Side-chain replacements in an antibody Fv modelled against a HicB family antitoxin

The target is a HicB family antitoxin of a type II toxin-antitoxin system from Francisella noatunensis, and the sequence used may be one domain of the protein. The site combines an acidic helical face with neighbouring strands and loops. All structures and outcomes here are computed predictions, and none comes from an experiment.

Target sequence: MKFRYKLQKDTNDSFLVTFPDIPEACTVIEKLEDLNNEATDALISAFDFYIESNMEIPCYKGKSSDVIFLSTNIALKVLLHNEFISSNIKKVDVFLT

Starting Fv: VH: QVQLQQSGADLVRPGASVKLSCTASGFTITDYFMHWVKQRPEQGLEWIGRIYADNGDTKYAPKFQDKATLTADTSSNTAYLQLSSLTSEDTAVYYCGRGRIMESWGQGTTLTVSS VL: DIVMTQSQKLMSTSVGDRVSITCKASQIISKFLAWYQQKPGQSPKPLIYLASTRHTGVPDRFTGSGSGTDFTLTINNVQSDDLADYFCLQTYSYPLTFGAGTKLELK

A model of the two together, with the target as the first chain:
Amino acid sequence: MKFRYKLQKDTNDSFLVTFPDIPEACTVIEKLEDLNNEATDALISAFDFYIESNMEIPCYKGKSSDVIFLSTNIALKVLLHNEFISSNIKKVDVFLT
Amino acid sequence: QVQLQQSGADLVRPGASVKLSCTASGFTITDYFMHWVKQRPEQGLEWIGRIYADNGDTKYAPKFQDKATLTADTSSNTAYLQLSSLTSEDTAVYYCGRGRIMESWGQGTTLTVSS
Amino acid sequence: DIVMTQSQKLMSTSVGDRVSITCKASQIISKFLAWYQQKPGQSPKPLIYLASTRHTGVPDRFTGSGSGTDFTLTINNVQSDDLADYFCLQTYSYPLTFGAGTKLELK
Repeated sequence: MKFRYKLQKDTNDSFLVTFPDIPEACTVIEKLEDLNNEATDALISAFDFYIESNMEIPCYKGKSSDVIFLSTNIALKVLLHNEFISSNIKKVDVFLT
Repeated sequence: QVQLQQSGADLVRPGASVKLSCTASGFTITDYFMHWVKQRPEQGLEWIGRIYADNGDTKYAPKFQDKATLTADTSSNTAYLQLSSLTSEDTAVYYCGRGRIMESWGQGTTLTVSS
Repeated sequence: DIVMTQSQKLMSTSVGDRVSITCKASQIISKFLAWYQQKPGQSPKPLIYLASTRHTGVPDRFTGSGSGTDFTLTINNVQSDDLADYFCLQTYSYPLTFGAGTKLELK
């Protein structure tokens, strides 16, 4: 499970990190070695918005190399959430038809 | 239900060290960044730092770099704040919180540093 | 460090009024701002994040607005239960920084 990111120079030697598929997430890093941890922090914080709003978390499935991979535990949580949302939508549609 | 249960109030002498705890229930601390905040009436709320228990990575506010040490014990689902070389300026309420937006807060631990 | 300024330390109001609490950032932080309510002897409670998104369970009389540097928490139809301290937090970059707070009290 992966999420695309963009780096833009901010001020001095820092970078603004944004996520095209998750506009609720951003962070600023001073060193590229901090990218994975700080991007993960920003993404996890943004996921609470999707979870509280009962919205599917948009995941990237393309071939870009500019991606963040979540840890196995977080990826499983996102997958289970998205399956729950998809399953509830299907059950409601069947009941209401 | 998400809950952060912090250790009880503590009274300590200047120069000592203390280790405050924050035990999570309703989630696994390796799945989140855990943050710590200090509150004093005249100074307001100050961010101390955060820890990612999954890999032990820490970041601190510069003011707390030489004062605070953040650790976690994944087996007990508990985050810790250690404060060293205590002075009266460390007398405060300390909060733990889940995530960058502090979406959940512990109840706070009152630390009193008194001779 | 990004300084968060809440220019009013104390605001007096009456039940039923509309109140606006402001928070200004020392640099552009986009929409990465949160609001908290704190009553005496309690931990802060989340109200708003991402400048305008209400946290679950927060009444719709609380609204957040703004982007960039200027942010506002508006409380419509103030209730006695809304009398508290209100803090902003920028979540844009480290160190995360809070405003000094605005106390809301009855006239």

Binder residues are labelled HC (heavy chain) or LC (light chain) and numbered sequentially along each chain, not by an antibody scheme. Unlabelled residues belong to the target. The helical face runs from Asn37 to Glu52, and the adjoining stretch from Pro23 to Val28. Each trial makes a replacement in the working design, the best so far, and is compared with it.

1. HC p.Arg50His leaves the Fv far less likely to bind, by the model. HC Arg50, in CDR-H2, forms a salt bridge with Glu38, whereas the variant has no reliable placement on the target. Histidine is shorter and mostly neutral, so it probably lacks both the reach and the charge to pair with this carboxylate.

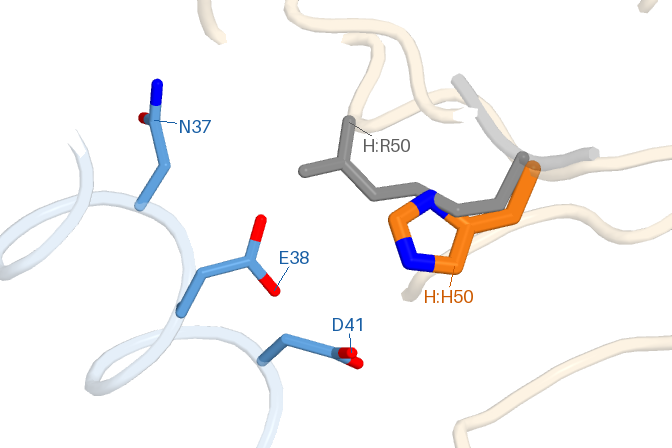
HC p.Arg50His overlaid on the earlier pose near Asn37, Glu38 and Asp41, with the old side chain gray, the new one orange and target residues blue. In every panel, a dashed line is a polar contact in that particular model; the text counts only contacts that most of the models share.

2. With LC p.Lys31Asn, the predicted likelihood of binding is about the same. The CDR-L1 lysine only grazes Pro23, and the asparagine makes no consistent contact. This position appears to lie at the rim, where length and charge matter little. The working design keeps its lysine.

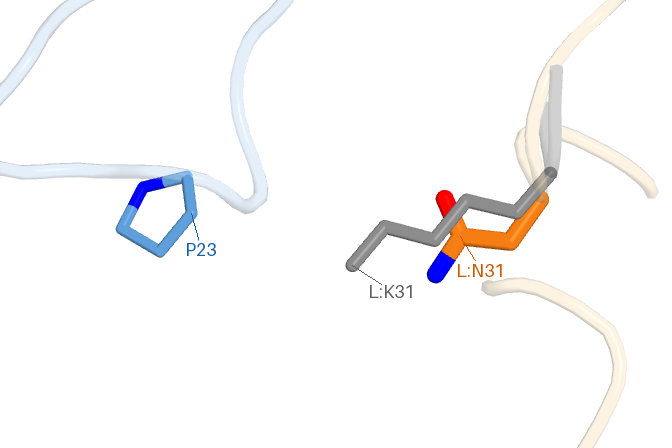
LC p.Lys31Asn beside Pro23.

3. The model rates HC p.Phe33Tyr far less likely to bind. The CDR-H1 phenylalanine lies against Thr40, Asp41 and Ile44 on the helix, but with tyrosine the complex cannot be placed with confidence. Only a hydroxyl has been added, which suggests that the ring sits too snugly to accept an extra polar atom.

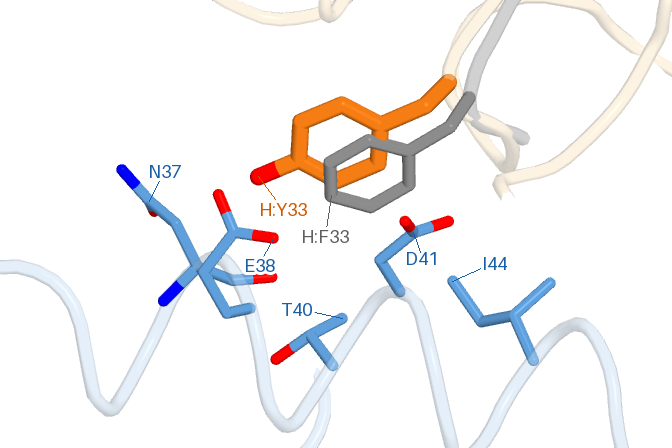
HC p.Phe33Tyr with Asn37, Glu38, Thr40, Asp41 and Ile44.

4. HC p.Asn55Val makes binding far less likely in the model. HC Asn55, in CDR-H2, hydrogen bonds to Asn37, and no dependable pose emerges once it is replaced. Valine cannot form that side-chain bond, and its branching may also strain a loop conformation that asparagine adopts easily.

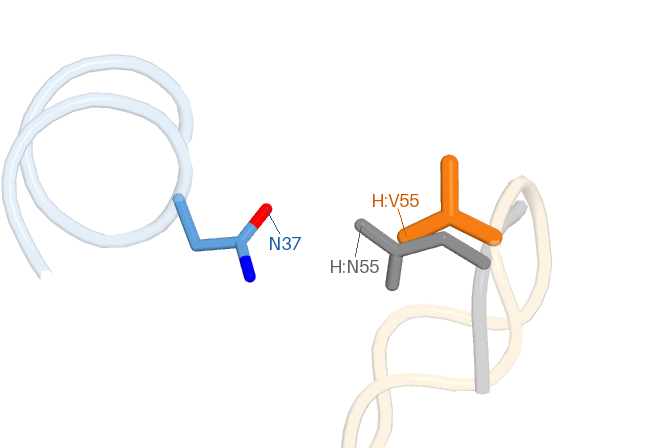
HC p.Asn55Val next to Asn37.

5. After LC p.Tyr49Arg, the Fv is about as likely to bind as before, by the model. This framework position rests against Phe49 of the target with either side chain, presumably because arginine's long stem and flat tip can stand in for a ring. Elsewhere, HC Tyr32 gains a hydrogen bond to Asp48, while HC Arg100 loses its packing against Asp41. The replacement is not carried forward.

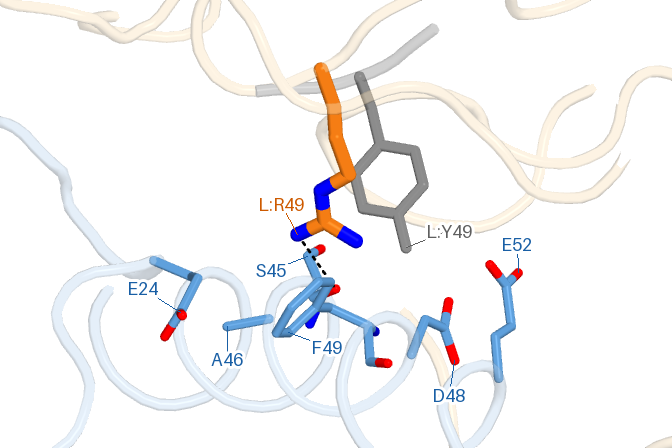
LC p.Tyr49Arg with Glu24, Asp48, Phe49 and Glu52.

6. A variant carrying HC p.Tyr52His is predicted to be far less likely to bind. The CDR-H2 tyrosine leans on Thr40, while the histidine variant finds no convincing position. A smaller, more polar ring may cover this part of the helix poorly, although that modest contact does not fully explain so large a fall.

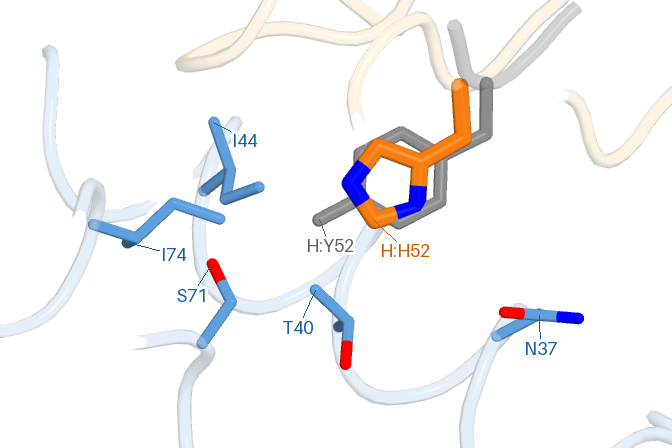
HC p.Tyr52His among Asn37, Thr40, Ile44, Ser71 and Ile74.

7. LC p.Tyr92Asn sharply lowers the modelled likelihood of binding. In CDR-L3, the tyrosine spreads over Leu16, Cys26 and Val28, a nonpolar patch beside the helix. With asparagine the docking becomes uncertain, plausibly because a short amide cannot cover that patch as a broad ring does.

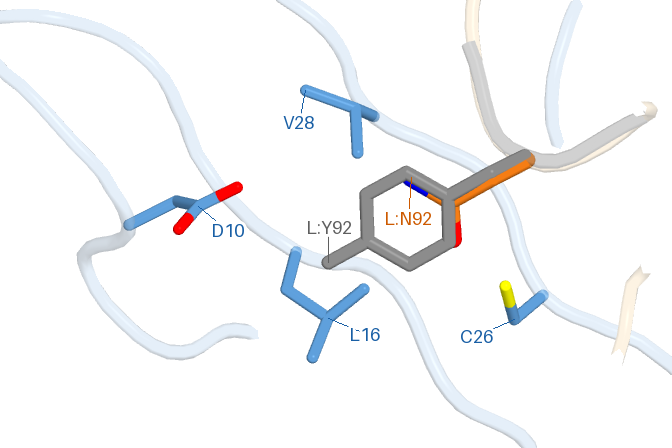
LC p.Tyr92Asn overlaid on the earlier pose, with Asp10, Leu16, Cys26 and Val28.

8. With LC p.Tyr94Asp, the model finds binding far less likely. This CDR-L3 tyrosine lies along Glu38 and hydrogen bonds to both Glu38 and Asp41; the variant yields no trustworthy complex. Aspartate removes the ring and the hydroxyl donor, and it would probably be repelled by the target's carboxylates.

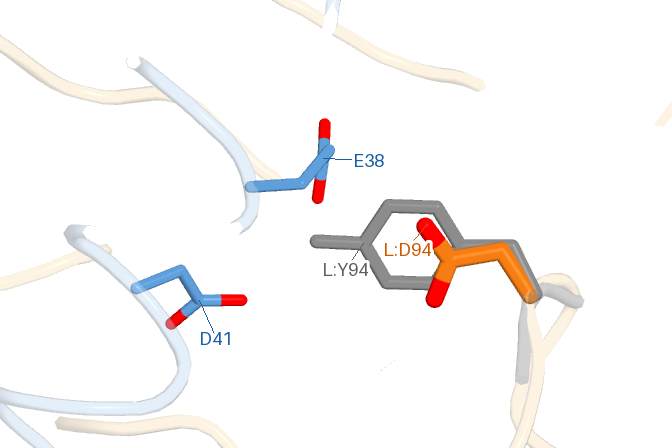
LC p.Tyr94Asp overlaid on the earlier pose, facing Glu38 and Asp41.

9. LC p.Leu50Arg gives an Fv that is far less likely to bind, by the model. The CDR-L2 leucine sits against Glu24, and the arginine variant does not settle into a reliable arrangement. Although arginine could in principle pair with that glutamate, the space seems to suit a compact nonpolar group. A nearby acid is not sufficient reason to add a positive charge.

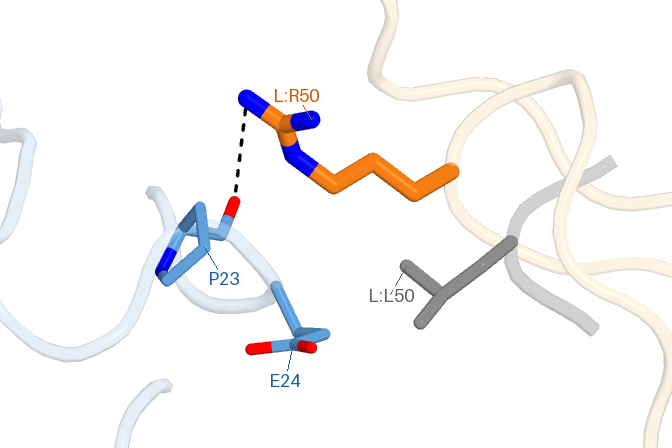
LC p.Leu50Arg beside Pro23 and Glu24.

10. For HC p.Arg100Ala, the computed likelihood of binding drops steeply. HC Arg100, in CDR-H3, lies against Asp41 and forms a salt bridge with it, hydrogen bonds to Thr27, and makes a backbone hydrogen bond with Ser45. The alanine variant has no secure pose. A methyl group cannot span helix and strand, so a central anchor is probably lost.

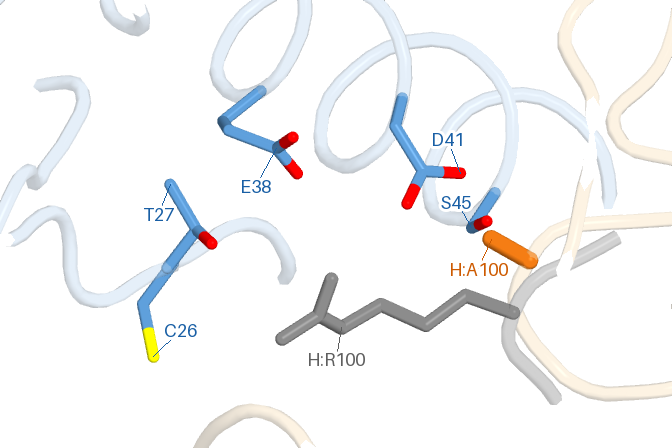
HC p.Arg100Ala overlaid on the earlier pose, with Thr27, Glu38, Asp41 and Ser45.

11. HC p.Asp54Tyr makes the Fv more likely to bind, by the model. The CDR-H2 aspartate merely brushes Ser71, in a target loop, whereas the tyrosine rests against it. HC Arg100 gains a salt bridge with Glu38 but loses its backbone hydrogen bond with Ser45, and HC Phe33 and HC Tyr52 lose their packing against Ile44 and Thr40, respectively. The benefit may come from the added ring surface, the removal of a negative charge near an acidic target, or both. This variant becomes the working design.

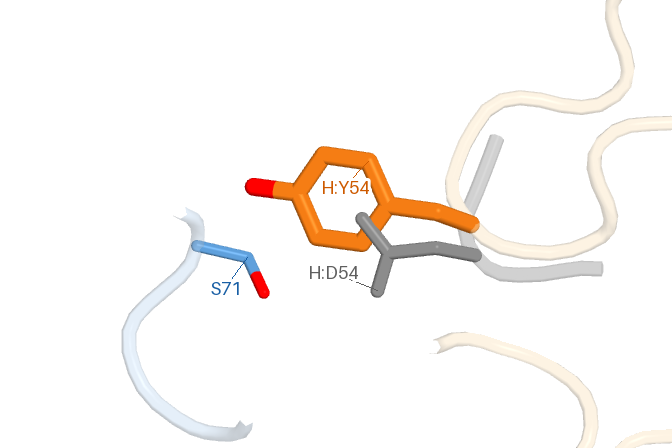
HC p.Asp54Tyr next to Ser71.

12. Binding is far less likely, by the model, with HC p.Phe33Glu. In the working design, HC Phe33 now contacts Asn37, Glu38 and Asp41, while the glutamate variant cannot be docked reliably. The replacement gives up the ring and would set a carboxylate against acidic residues, both probably costly.

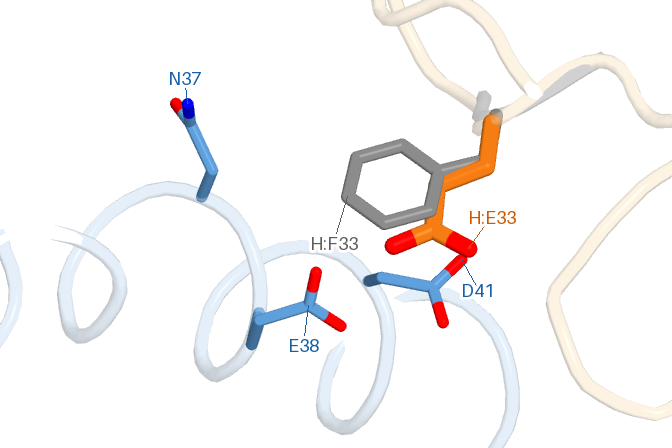
HC p.Phe33Glu overlaid on the earlier pose, with Asn37, Glu38 and Asp41.

13. HC p.Phe33Arg is modelled as far less likely to bind. Phenylalanine's contacts with Asn37, Glu38 and Asp41 give way to an uncertain pose, even though the new charge complements the helix. Taken with the tyrosine and glutamate results, this suggests that the position needs a close-fitting nonpolar ring rather than a charge of either sign.

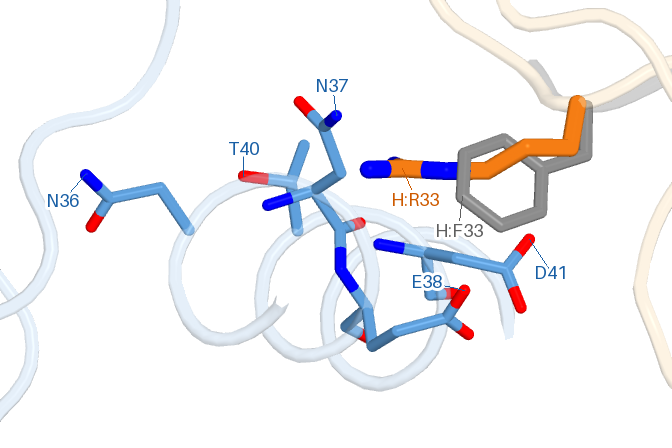
HC p.Phe33Arg overlaid on the earlier pose, with Asn37, Glu38, Thr40 and Asp41.

14. The model judges HC p.Arg50Gly far less likely to bind. Glycine removes the side chain that pairs with Glu38, and no credible complex results. It may also loosen the local backbone, but the feature it shares with histidine here is the absence of a long, positive side chain, which is the simpler explanation.

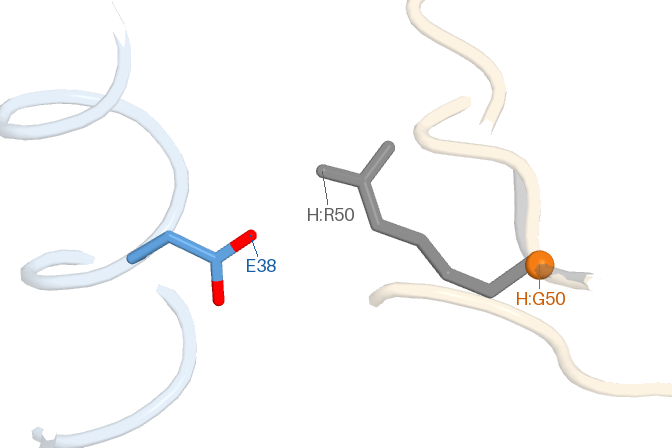
HC p.Arg50Gly overlaid on the earlier pose, opposite Glu38.

15. LC p.Tyr92Ser leaves the Fv less likely to bind, by the model. In the working design the tyrosine hydrogen bonds to Asp10 and rests on Val28, whereas serine only skims Cys26, Thr27 and Val28. HC Arg100 loses its salt bridge with Glu38 and settles against Ser45, and HC Tyr52 regains Thr40. As with asparagine, a small polar group appears to leave the patch uncovered. The milder loss here is hard to interpret, since the two trials start from different designs.

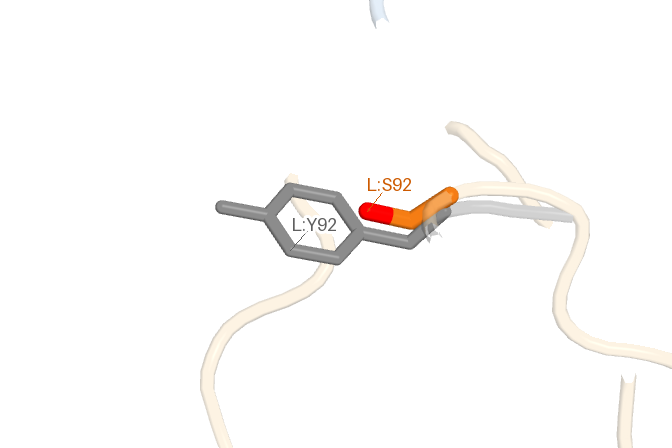
LC p.Tyr92Ser with the earlier binder overlaid on the new pose, and no target residue close enough to be drawn.

16. With HC p.Asp57Asn, the Fv is far more likely to bind, by the model. The CDR-H2 aspartate has only a glancing contact with Asn37 in the working design, while the asparagine lies firmly against it. HC Lys59 switches its salt bridge from Asp34 to Glu38, and HC Arg100 gives up its own with Glu38. HC Phe33 moves from Asn37 back to Ile44, and HC Tyr52 again meets Thr40. The aspartate lay close to Glu38 in the starting design, so a neutral amide of similar size plausibly relieves repulsion. The replacement joins the working design.

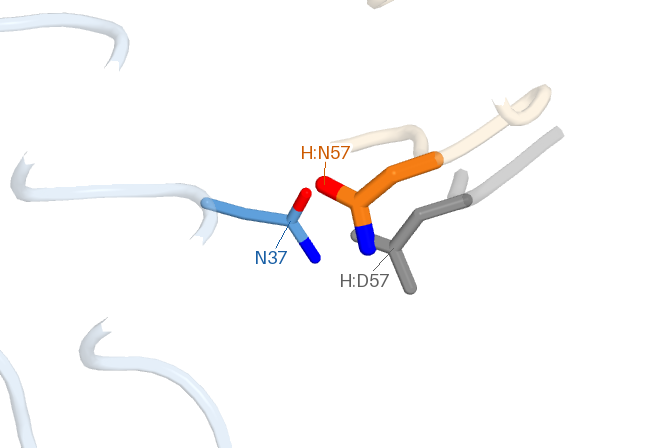
HC p.Asp57Asn beside Asn37.

17. HC p.Arg100Ile renders binding far less likely in the model. The arginine hydrogen bonds to Thr27, pairs with Asp41 and lies against Ser45. The variant adopts a different pose, in which isoleucine meets Glu24 and Phe49 instead. Since alanine also fares badly, nonpolar side chains, small or bulky, seem unable to replace arginine's charge and hydrogen bonds. The working design stays unchanged.

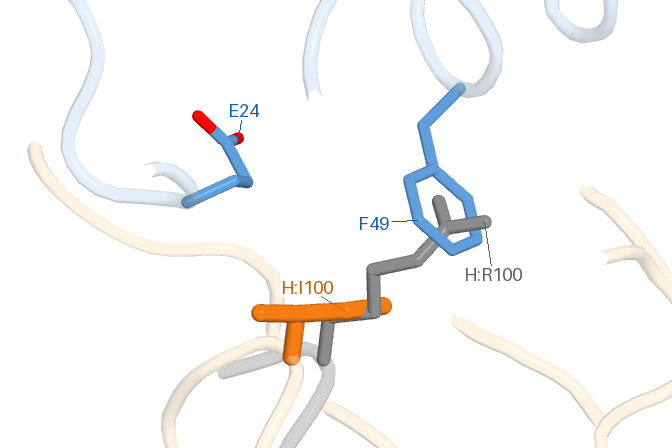
HC p.Arg100Ile with the earlier binder overlaid on the new pose, near Glu24 and Phe49.

The best design overall carries HC p.Asp54Tyr + p.Asp57Asn. By the model, it is far more likely to bind than the starting Fv, and its interface is predicted with confidence. That interface also includes a salt bridge from HC Asp31 to Lys77, and hydrogen bonds from LC Tyr49 to Glu52 and the backbone of Asp48.

Final Fv: VH: QVQLQQSGADLVRPGASVKLSCTASGFTITDYFMHWVKQRPEQGLEWIGRIYAYNGNTKYAPKFQDKATLTADTSSNTAYLQLSSLTSEDTAVYYCGRGRIMESWGQGTTLTVSS VL: DIVMTQSQKLMSTSVGDRVSITCKASQIISKFLAWYQQKPGQSPKPLIYLASTRHTGVPDRFTGSGSGTDFTLTINNVQSDDLADYFCLQTYSYPLTFGAGTKLELK

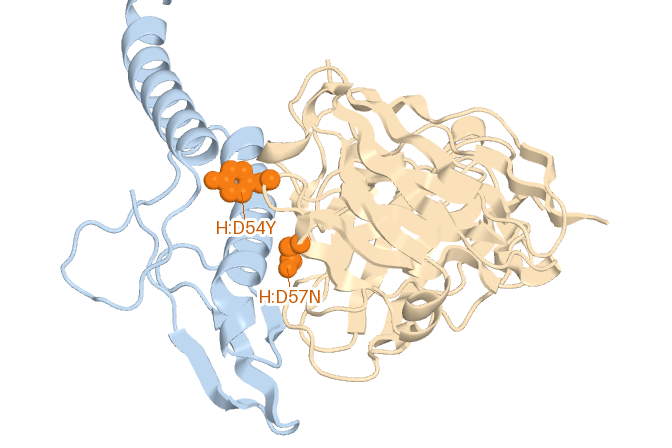
The whole final complex, with the target pale blue, the binder pale orange and the side chains that differ from the start as orange spheres.

The predictions favor a binder that meets the acidic helix with well-placed positive charges and hydrogen-bond donors: HC Arg50 at Glu38, HC Arg100 between Asp41 and Thr27, LC Tyr94 over Glu38 and Asp41, and HC Asn55 at Asn37. Around these, they favor close packing by HC Phe33 and HC Tyr52 on the helix, LC Tyr92 on Leu16, Cys26 and Val28, and LC Leu50 on Glu24 and Phe49. In CDR-H2, neutral residues are preferred to the starting aspartates, with HC Tyr54 at Ser71 and HC Asn57 at Asn37. LC positions 31 and 49 tolerate the replacements tried.

The predictions disfavor carboxylates facing Glu38 and Asp41, smaller side chains in place of the anchoring arginines and tyrosines, and added polarity or charge at HC position 33 or LC position 50. On this target, positive charge appears to help only where the side chain also fits.